Nanobody mutations against a cyanobacterial toxin-antitoxin translational repressor

The target is the cytotoxic translational repressor of a toxin-antitoxin stability system from Cyanobacteriota.

Target sequence (possibly a single domain of the protein): MATRYHLKVHPKVTSEDVHILPEDLKTDFEEIFKPVLQEDPHKCDFLPWHNLTGGLQNYRALEIEWEGDPNAYRLVYRICEKPAPKRVEILSFAEHDPAYEKAKERLRRRRNK

Starting nanobody (numbered sequentially along the chain): QVQLQESGGGLVQAGGSLRLSCAASGSDFSSYVFDWDRQAPGKQRELVATILRTRRTYYADSVKGRFTISRDNAKNTVYLQMNSLKPEDTAVYYCNAWRFPETGGKEEYWGQGTQVTVSS

Predicted structure:
């Protein structure tokens, strides 16, 4: 049995990003996306994802459809195996371009601390 | 507990259509995510389609545009409309219900399966 990953959600995902999501995506975030990532963030069950590059090197994005558009939303995260405990860090969850812009800004601020 | 019973399978010619049904008995139908999976002889079971309790859907690339998953929470039933069927769609189709309860790991139930055979 694989051990579940810990979940570290960036504070601005909770305080900003979630509040502007459609209600159904708020529901899916808590009931599906979080648990799926905790169970196996490498496979992500049925959820499509891809690796990111450049300023988001080593991050991934879940590809989240809305109203038939598979490019509508992105959930940006990374998988941290070390140091213990292993965890998934969620950096942003927003419409496509804002998701990447917010992720880059939030990552830059973390590095400057 | 949830029990699932698939129906609607059968023999159909290529290019034809079938509609599968998955009747659920037990409590709390509306809280589950439902999948249709399929397994051809000698192959591994593969995901075909998923429908969330918010009715958002996901499809395998091999069936996109041809298959449609839907749910009727009032009738406790999930459907798979299969159009433009190909011989490669021949398999046993399984209904699966699952969720992540607040206090635990994945809760999951499977049906017995229904055979779909697509002839040339």
């Amino acid at each position: 049995m694989a051990t579940r990953y810990h979940l570290k959600v960036h504070p601005k995902v909770t305080s900003e990003d979630v509040h502007i999501l459609p209600e159904d995506l708020k529901t899916d975030f808590e009931e599906i996306f979080k648990p799926v990532l905790q169970e196996d963030p490498h496979k992500c069950d049925f959820l499509p994802w891809h690796n990111l590059t450049g300023g988001l090197q080593n991050y991934r994005a879940l590809e989240i459809e809305w109203e038939g558009d598979p490019n509508a939303y992105r959930l940006v995260y990374r998988i941290c195996e070390k140091p213990a405990p292993k965890r998934v860090e969620i950096l942003s969850f927003a419409e496509h371009d804002p998701a990447y812009e917010k992720a880059k800004e939030r990552l830059r601020r973390r590095r400057n601390k | 507990q949830v029990q699932l019973q698939e129906s609607g399978g059968g023999l159909v010619q290529a290019g034809g259509s079938l509609r599968l049904s998955c009747a659920a008995s037990g409590s709390d139908f509306s809280s589950y995510v439902f999948d249709w999976d399929r397994q051809a002889p000698g192959k591994q079971r593969e995901l075909v389609a998923t429908i969330l309790r918010t009715r958002r859907t996901y499809y395998a690339d091999s069936v996109k545009g041809r298959f449609t998953i839907s749910r009727d929470n009032a009738k406790n039933t999930v459907y798979l409309q299969m159009n433009s069927l190909k011989p490669e769609d021949t398999a046993v189709y399984y209904c699966n219900a699952w969720r992540f309860p607040e206090t635990g790991g994945k809760e999951e139930y499977w049906g017995q399966g229904t055979q779909v055979t697509v002839s040339s």

All structures here are computer models, so every effect on binding is a prediction and not a measurement.

The first mutant, Lys106Arg in CDR3, is expected to help greatly. Lys106 forms a salt bridge with the target's Asp45, and arginine keeps it while also reaching Glu39. Its broad guanidinium group probably spans these carboxylates better than lysine's amine can. Nearby, the backbone of the nanobody's Gly104 gains a hydrogen bond to the target's Arg4. This mutant becomes the best design so far.

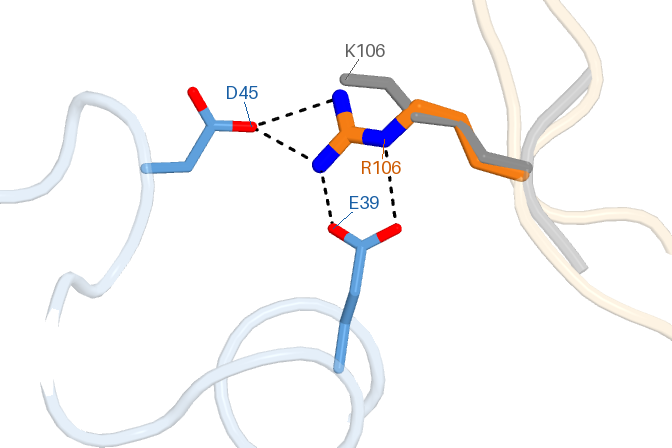
Lys106Arg with the old side chain in gray, the new one in orange and the target's Glu39 and Asp45 in blue. The close-ups each come from a single predicted structure, whose polar contacts are dashed; the discussion ignores those that don't recur across predictions.

Phe100Met/Arg106Lys, both in CDR3, is expected to hurt. Methionine covers the same target residues as phenylalanine (Pro35, Val36 and Glu39), but the restored lysine loses Glu39, and Gly104 loses Arg4. The nanobody's Arg56 also gives up its salt bridge to Asp28 and its hydrogen bond to Glu65. Undoing the first mutation is the likely cause, though methionine's share is unknown. Arg106 stays.

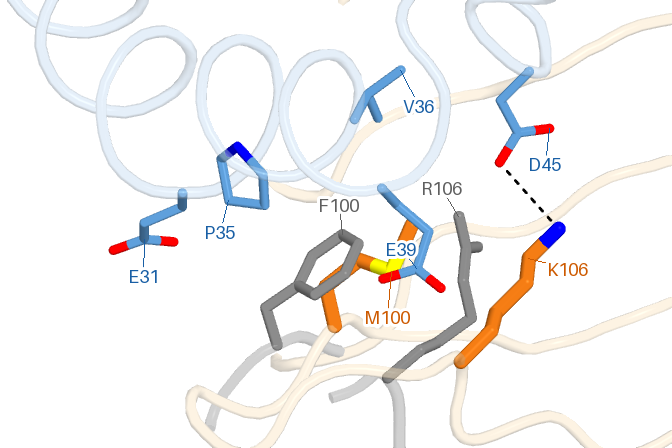
Phe100Met/Arg106Lys beside the target's Glu31, Pro35, Val36, Glu39 and Asp45.

A large setback is expected from Leu52Ile/Tyr58Trp in CDR2. Leu52 lies against the target's Asp28, Ile32 and Phe46, and isoleucine retains only Phe46. Tyr58 covers the target's Phe46, Leu47 and Pro48, and tryptophan misses Leu47. The neighboring Thr54 and Arg56 lose packing too, suggesting that the whole loop fits less closely. This mutant cannot apportion the damage, and neither mutation is kept.

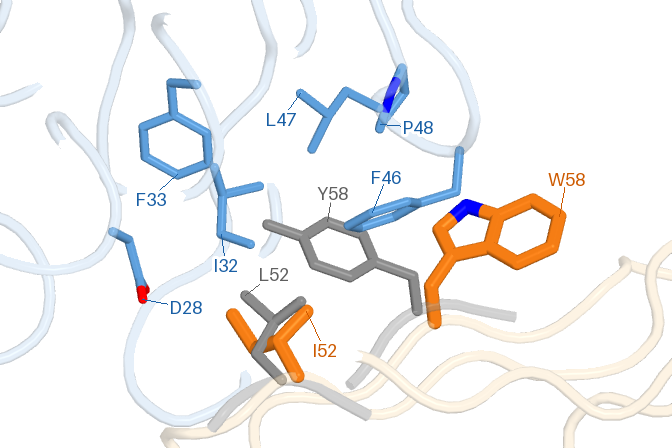
Leu52Ile/Tyr58Trp with the target's Asp28, Ile32, Phe33, Phe46, Leu47 and Pro48.

Thr50Met, also in CDR2, is expected to hurt. Threonine rests against the target's Phe46, whereas the longer methionine meets the target's Leu47 instead. The nanobody's Leu52 loses Ile32 and Phe46, and new contacts from Val33 to Ile32 and from Thr57 and Tyr58 to Glu65 apparently do not compensate. The added bulk may disturb the fit around Phe46, so Thr50 remains.

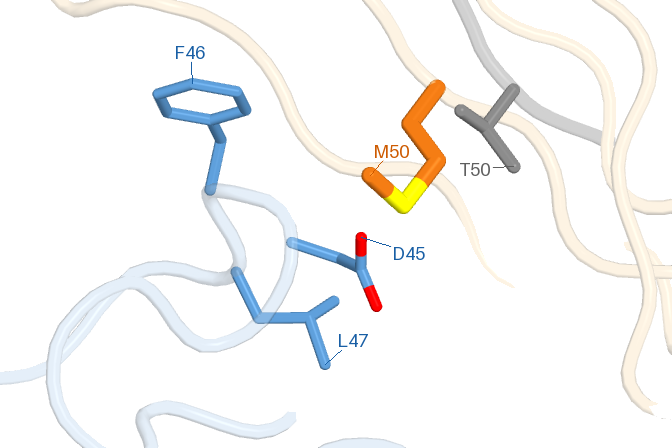
Thr50Met near the target's Asp45, Phe46 and Leu47.

With Thr54Ser in CDR2, the change is expected to hurt binding. Threonine sits against Asp24, Thr27 and Asp28 on a target helix and hydrogen bonds to Asp28. Serine touches only Asp24 and loses the bond despite having a hydroxyl, so threonine's methyl probably both fills space and orients that group. The nanobody's Asp35 also ends up close to the like-charged Asp45 of the target. The mutation is dropped.

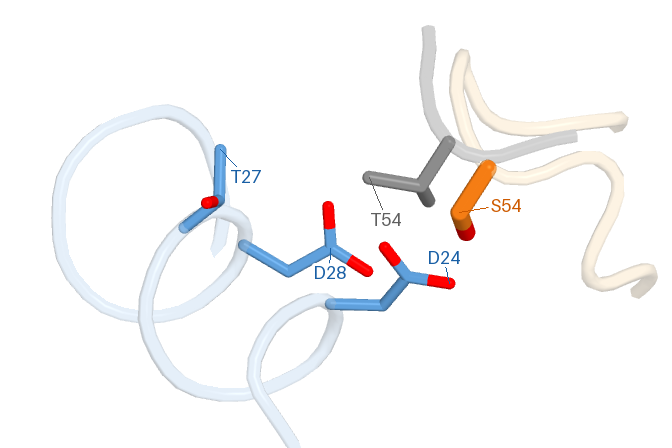
Thr54Ser next to the target's Asp24, Thr27 and Asp28.

Thr54His/Arg106Trp is expected to hurt severely and is set aside. The model cannot place this mutant reliably, so its contacts are unknown. Histidine puts a ring where threonine fits closely against the helix, and tryptophan removes the charge that pairs with the target's Glu39 and Asp45. Either could be responsible.

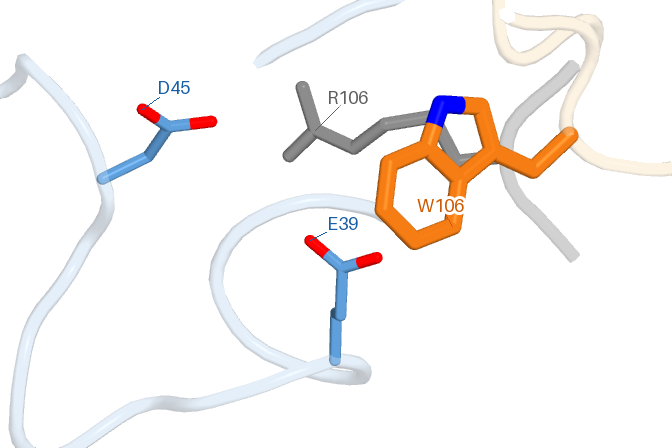
Arg106Trp, overlaid on the earlier design's pose, with the target's Glu39 and Asp45.

On its own, Leu52Ile is expected to hurt a great deal. Isoleucine again keeps the target's Phe46 but loses Asp28 and Ile32, while the nanobody's Thr54 loses packing against Asp28 and its Trp98 against Ile32. Branching next to the backbone seems to give the wrong shape for this site. This mutation therefore suffices for a large loss without Tyr58Trp, and Leu52 stays.

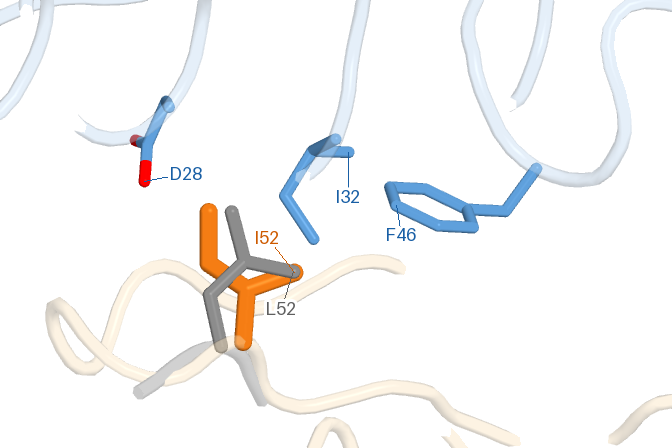
Leu52Ile among the target's Asp28, Ile32 and Phe46.

Tyr58Gln is expected to hurt badly and is discarded. Tyrosine lays its ring over the target's Phe46, Leu47 and Pro48, while the glutamine mutant has no dependable binding position. A flexible polar side chain is probably a poor cover for this nonpolar stretch of loop.

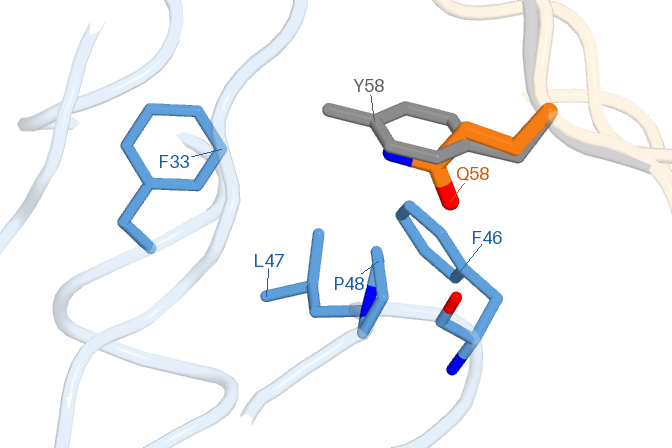
Tyr58Gln, overlaid on the earlier design's pose, with the target's Phe33, Phe46, Leu47 and Pro48.

For Leu52Phe, the expected harm is large. Where leucine fits among the target's Asp28, Ile32 and Phe46, phenylalanine leaves the modeled complex uncertain. The side chain is still hydrophobic, so the bulk or rigidity of the ring is the likelier problem. Leucine is retained.

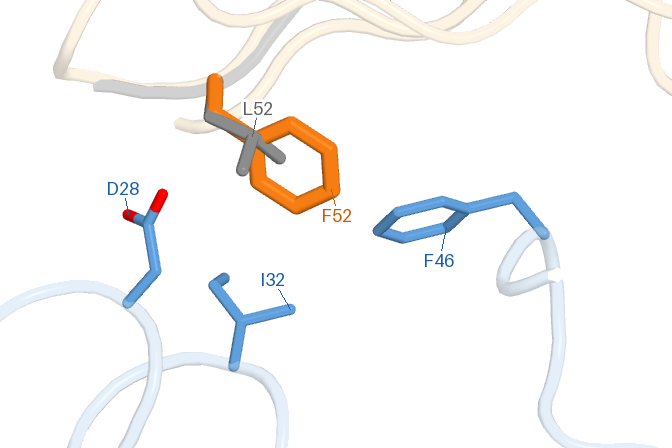
Leu52Phe, overlaid on the earlier design's pose, with the target's Asp28, Ile32 and Phe46.

Thr54Ala/Gly104Leu is expected to hurt greatly, and neither mutation carries forward. No trustworthy arrangement of the complex emerges. Alanine cannot make threonine's hydrogen bond to the target's Asp28, and leucine may constrain the CDR3 backbone where glycine bonds to the target's Arg4. The two effects cannot be separated here.

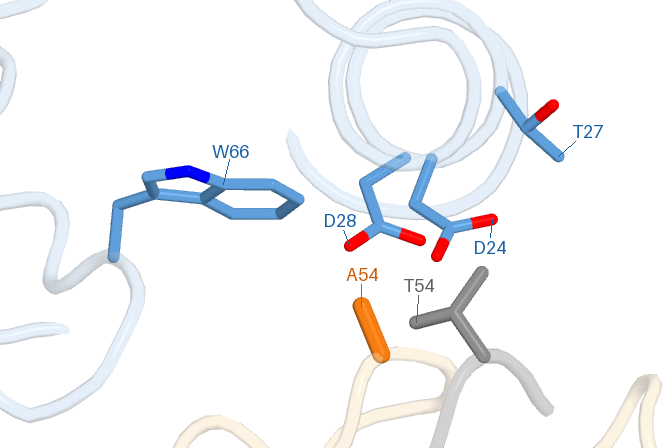
Thr54Ala with the target's Asp24, Thr27, Asp28 and Trp66.

Leu52Met is expected to hurt substantially and is not kept. Methionine touches the target's Asp28, Ile32 and Phe46 just as leucine does, and the only loss is the hydrogen bond from the nanobody's Gly104 to Arg4, in another loop. The contacts do not explain so large an effect.

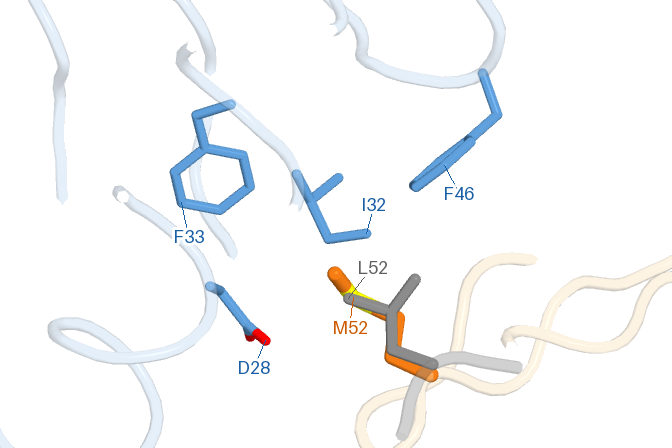
Leu52Met among the target's Asp28, Ile32, Phe33 and Phe46.

A steep loss is expected with Tyr58Val. The model no longer settles on a binding position. Valine is nonpolar but probably too short to replace tyrosine's ring across the target's Phe46, Leu47 and Pro48, so Tyr58 stays.

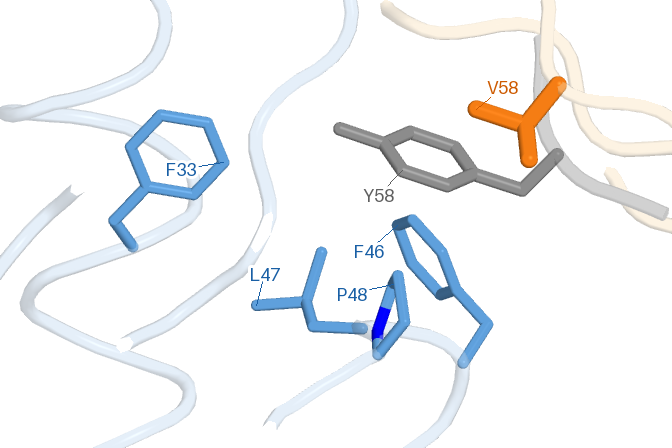
Tyr58Val near the target's Phe33, Phe46, Leu47 and Pro48.

Arg106Tyr is expected to hurt heavily and is rejected. Tyrosine cannot form arginine's salt bridges with the target's Glu39 and Asp45, and the mutant's placement is unreliable. Together with the lysine results, this suggests that the site favors a positive charge, preferably arginine's.

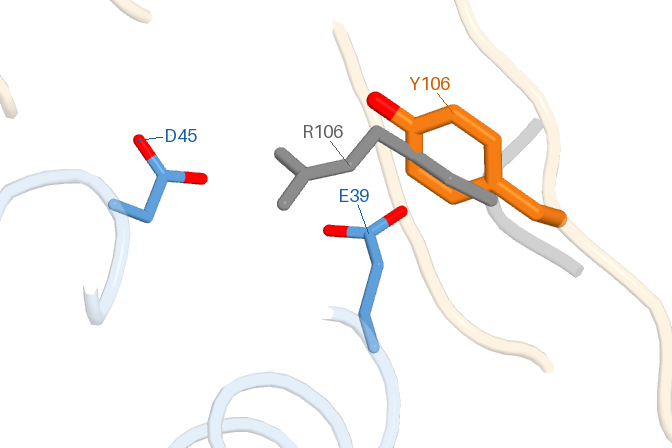
Arg106Tyr, overlaid on the earlier design's pose, with the target's Glu39 and Asp45.

Gly104Asp in CDR3 is expected to hurt. Glycine's backbone hydrogen bonds to the target's Arg4, whereas aspartate only grazes that residue and forms no salt bridge despite its opposite charge. Glycine's flexibility may be what lets the loop approach, and it is kept.

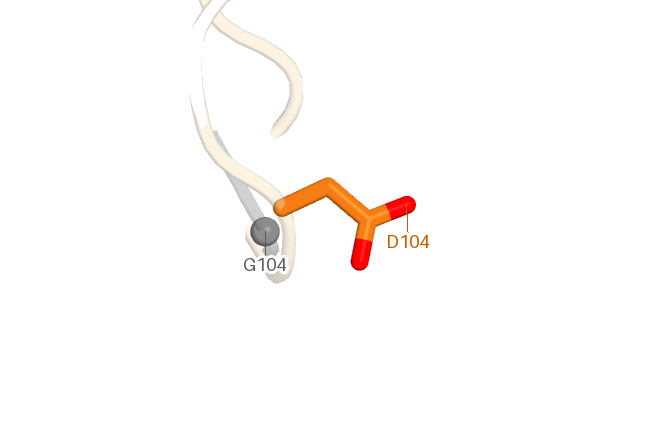
Gly104Asp, with no target residue near enough to be drawn.

Putting in Tyr58Leu is expected to hurt sharply. Tyrosine's contacts with the target's Phe46, Leu47 and Pro48 give way to a complex that cannot be modeled with confidence. Leucine is larger than valine yet also falls far short, which suggests that tyrosine's flat ring or its hydroxyl matters beyond simple hydrophobicity. The mutation is dropped.

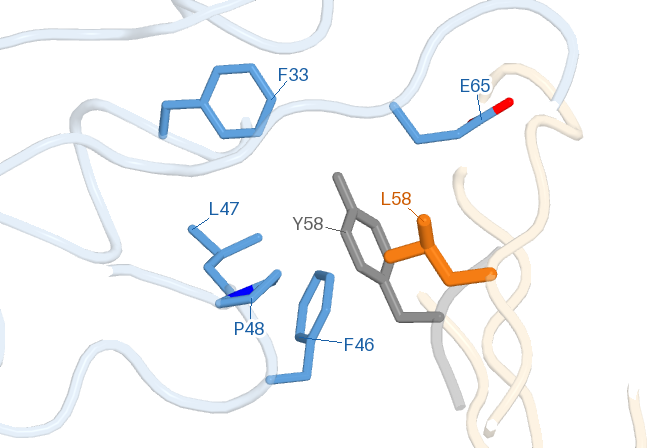
Tyr58Leu with the target's Phe33, Phe46, Leu47, Pro48 and Glu65.

Leu52Asp is expected to do major harm and is discarded. The mutant finds no reliable position on the target. Aspartate would bring a negative charge against the target's nonpolar Ile32 and Phe46 and next to its Asp28, plausibly adding repulsion to the cost of shedding water.

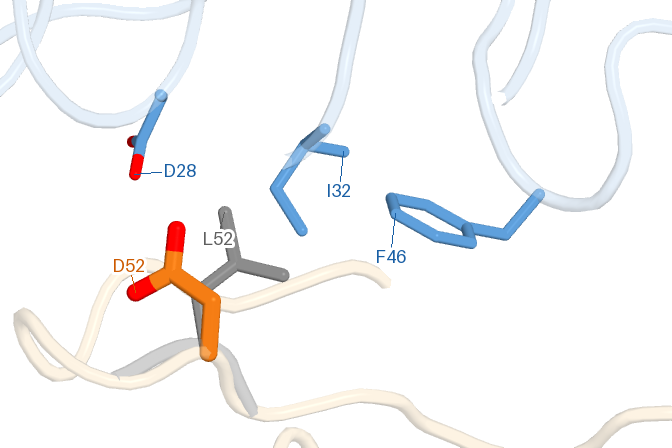
Leu52Asp, overlaid on the earlier design's pose, with the target's Asp28, Ile32 and Phe46.

The pair Thr50Met/Tyr58Ala is expected to hurt greatly and is not adopted. Both original residues touch the target's Phe46, and with both replaced the binding position is uncertain. Thr50Met alone does less harm, so losing the tyrosine ring probably adds to the damage, as other changes at position 58 suggest.

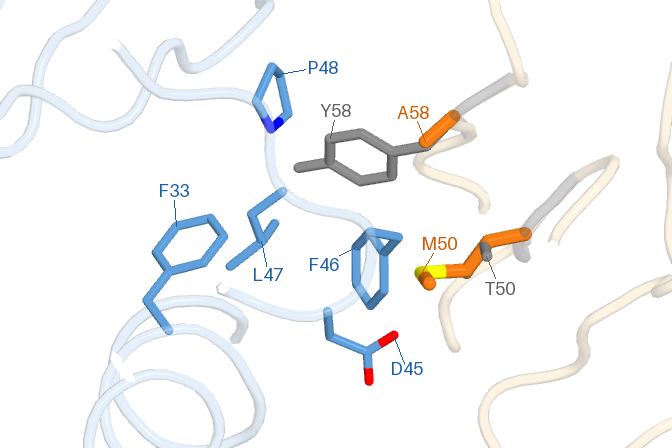
Thr50Met/Tyr58Ala, overlaid on the earlier design's pose, with the target's Phe33, Asp45, Phe46, Leu47 and Pro48.

Arg53Ala/Phe100Ile, in CDR2 and CDR3, is expected to help. Alanine gives up Arg53's salt bridge with the target's Glu31 and makes no lasting contact, while isoleucine keeps Pro35 but loses Val36 and Glu39. Elsewhere in the nanobody, Leu52 loses Ile32, and Arg56 loses its salt bridge to Asp28 and its hydrogen bond to Glu65. In exchange, the Thr57 backbone hydrogen bonds to the target's Glu65, and Tyr58 rests against that residue and bonds to its backbone.

CDR2 may sit better in this arrangement, but similar Glu65 contacts appear in mutants expected to hurt, so they are an incomplete explanation. Neither mutation can be credited alone. Both are kept, and this mutant becomes the best design so far.

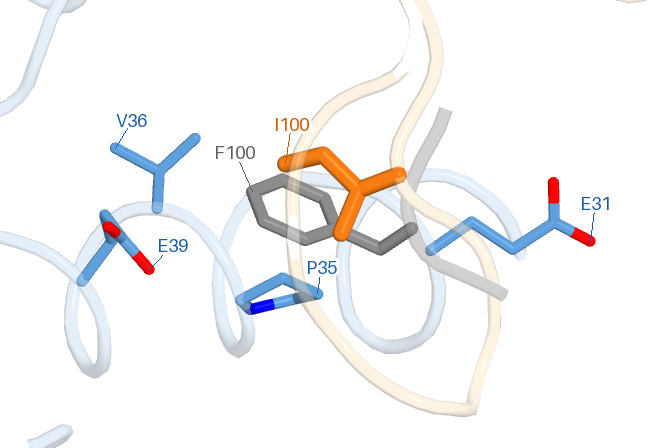
Phe100Ile with the target's Glu31, Pro35, Val36 and Glu39.

The best design overall is Arg53Ala/Phe100Ile/Lys106Arg. It is predicted to bind far better than the starting nanobody, and its interface is modeled with confidence.

Final sequence: QVQLQESGGGLVQAGGSLRLSCAASGSDFSSYVFDWDRQAPGKQRELVATILATRRTYYADSVKGRFTISRDNAKNTVYLQMNSLKPEDTAVYYCNAWRIPETGGREEYWGQGTQVTVSS

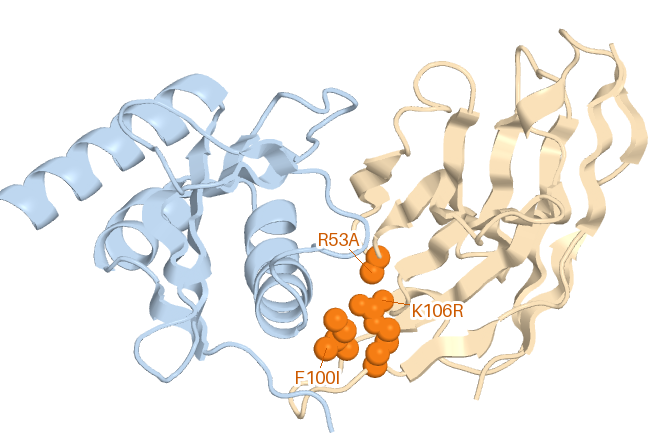
The whole final complex, with the target in pale blue, the nanobody in pale orange and the side chains that differ from the start as orange spheres.

The predictions favor a binder that closely surrounds the target's Phe46, here with framework Leu47, CDR2 Thr50, Leu52 and Tyr58, and CDR3 Trp98, which also covers Ile32. Position 52 favors leucine, since even similar hydrophobic side chains fare much worse. Position 58 favors tyrosine, which in the final model spans the target's Phe46, Leu47, Pro48, Ile64 and Glu65. Threonine is preferred over methionine at 50, and it suits 54 by combining packing with a hydrogen bond to the target's Asp28. The nanobody's Arg56 lies against Leu25 and Trp66, though it and Trp98 are never varied.

In CDR3, the predictions favor glycine at 104 and arginine at 106 facing the target's Asp45, although the Arg4 and Glu39 contacts are absent from the final model. Isoleucine at 100 is enough to cover Pro35, and the salt bridge from position 53 appears dispensable, at least when those two changes come together. They argue against charge or reshaping at 52, smaller side chains at 54 and 58, added bulk at 50, aspartate at 104 and an aromatic residue in place of the positive charge at 106.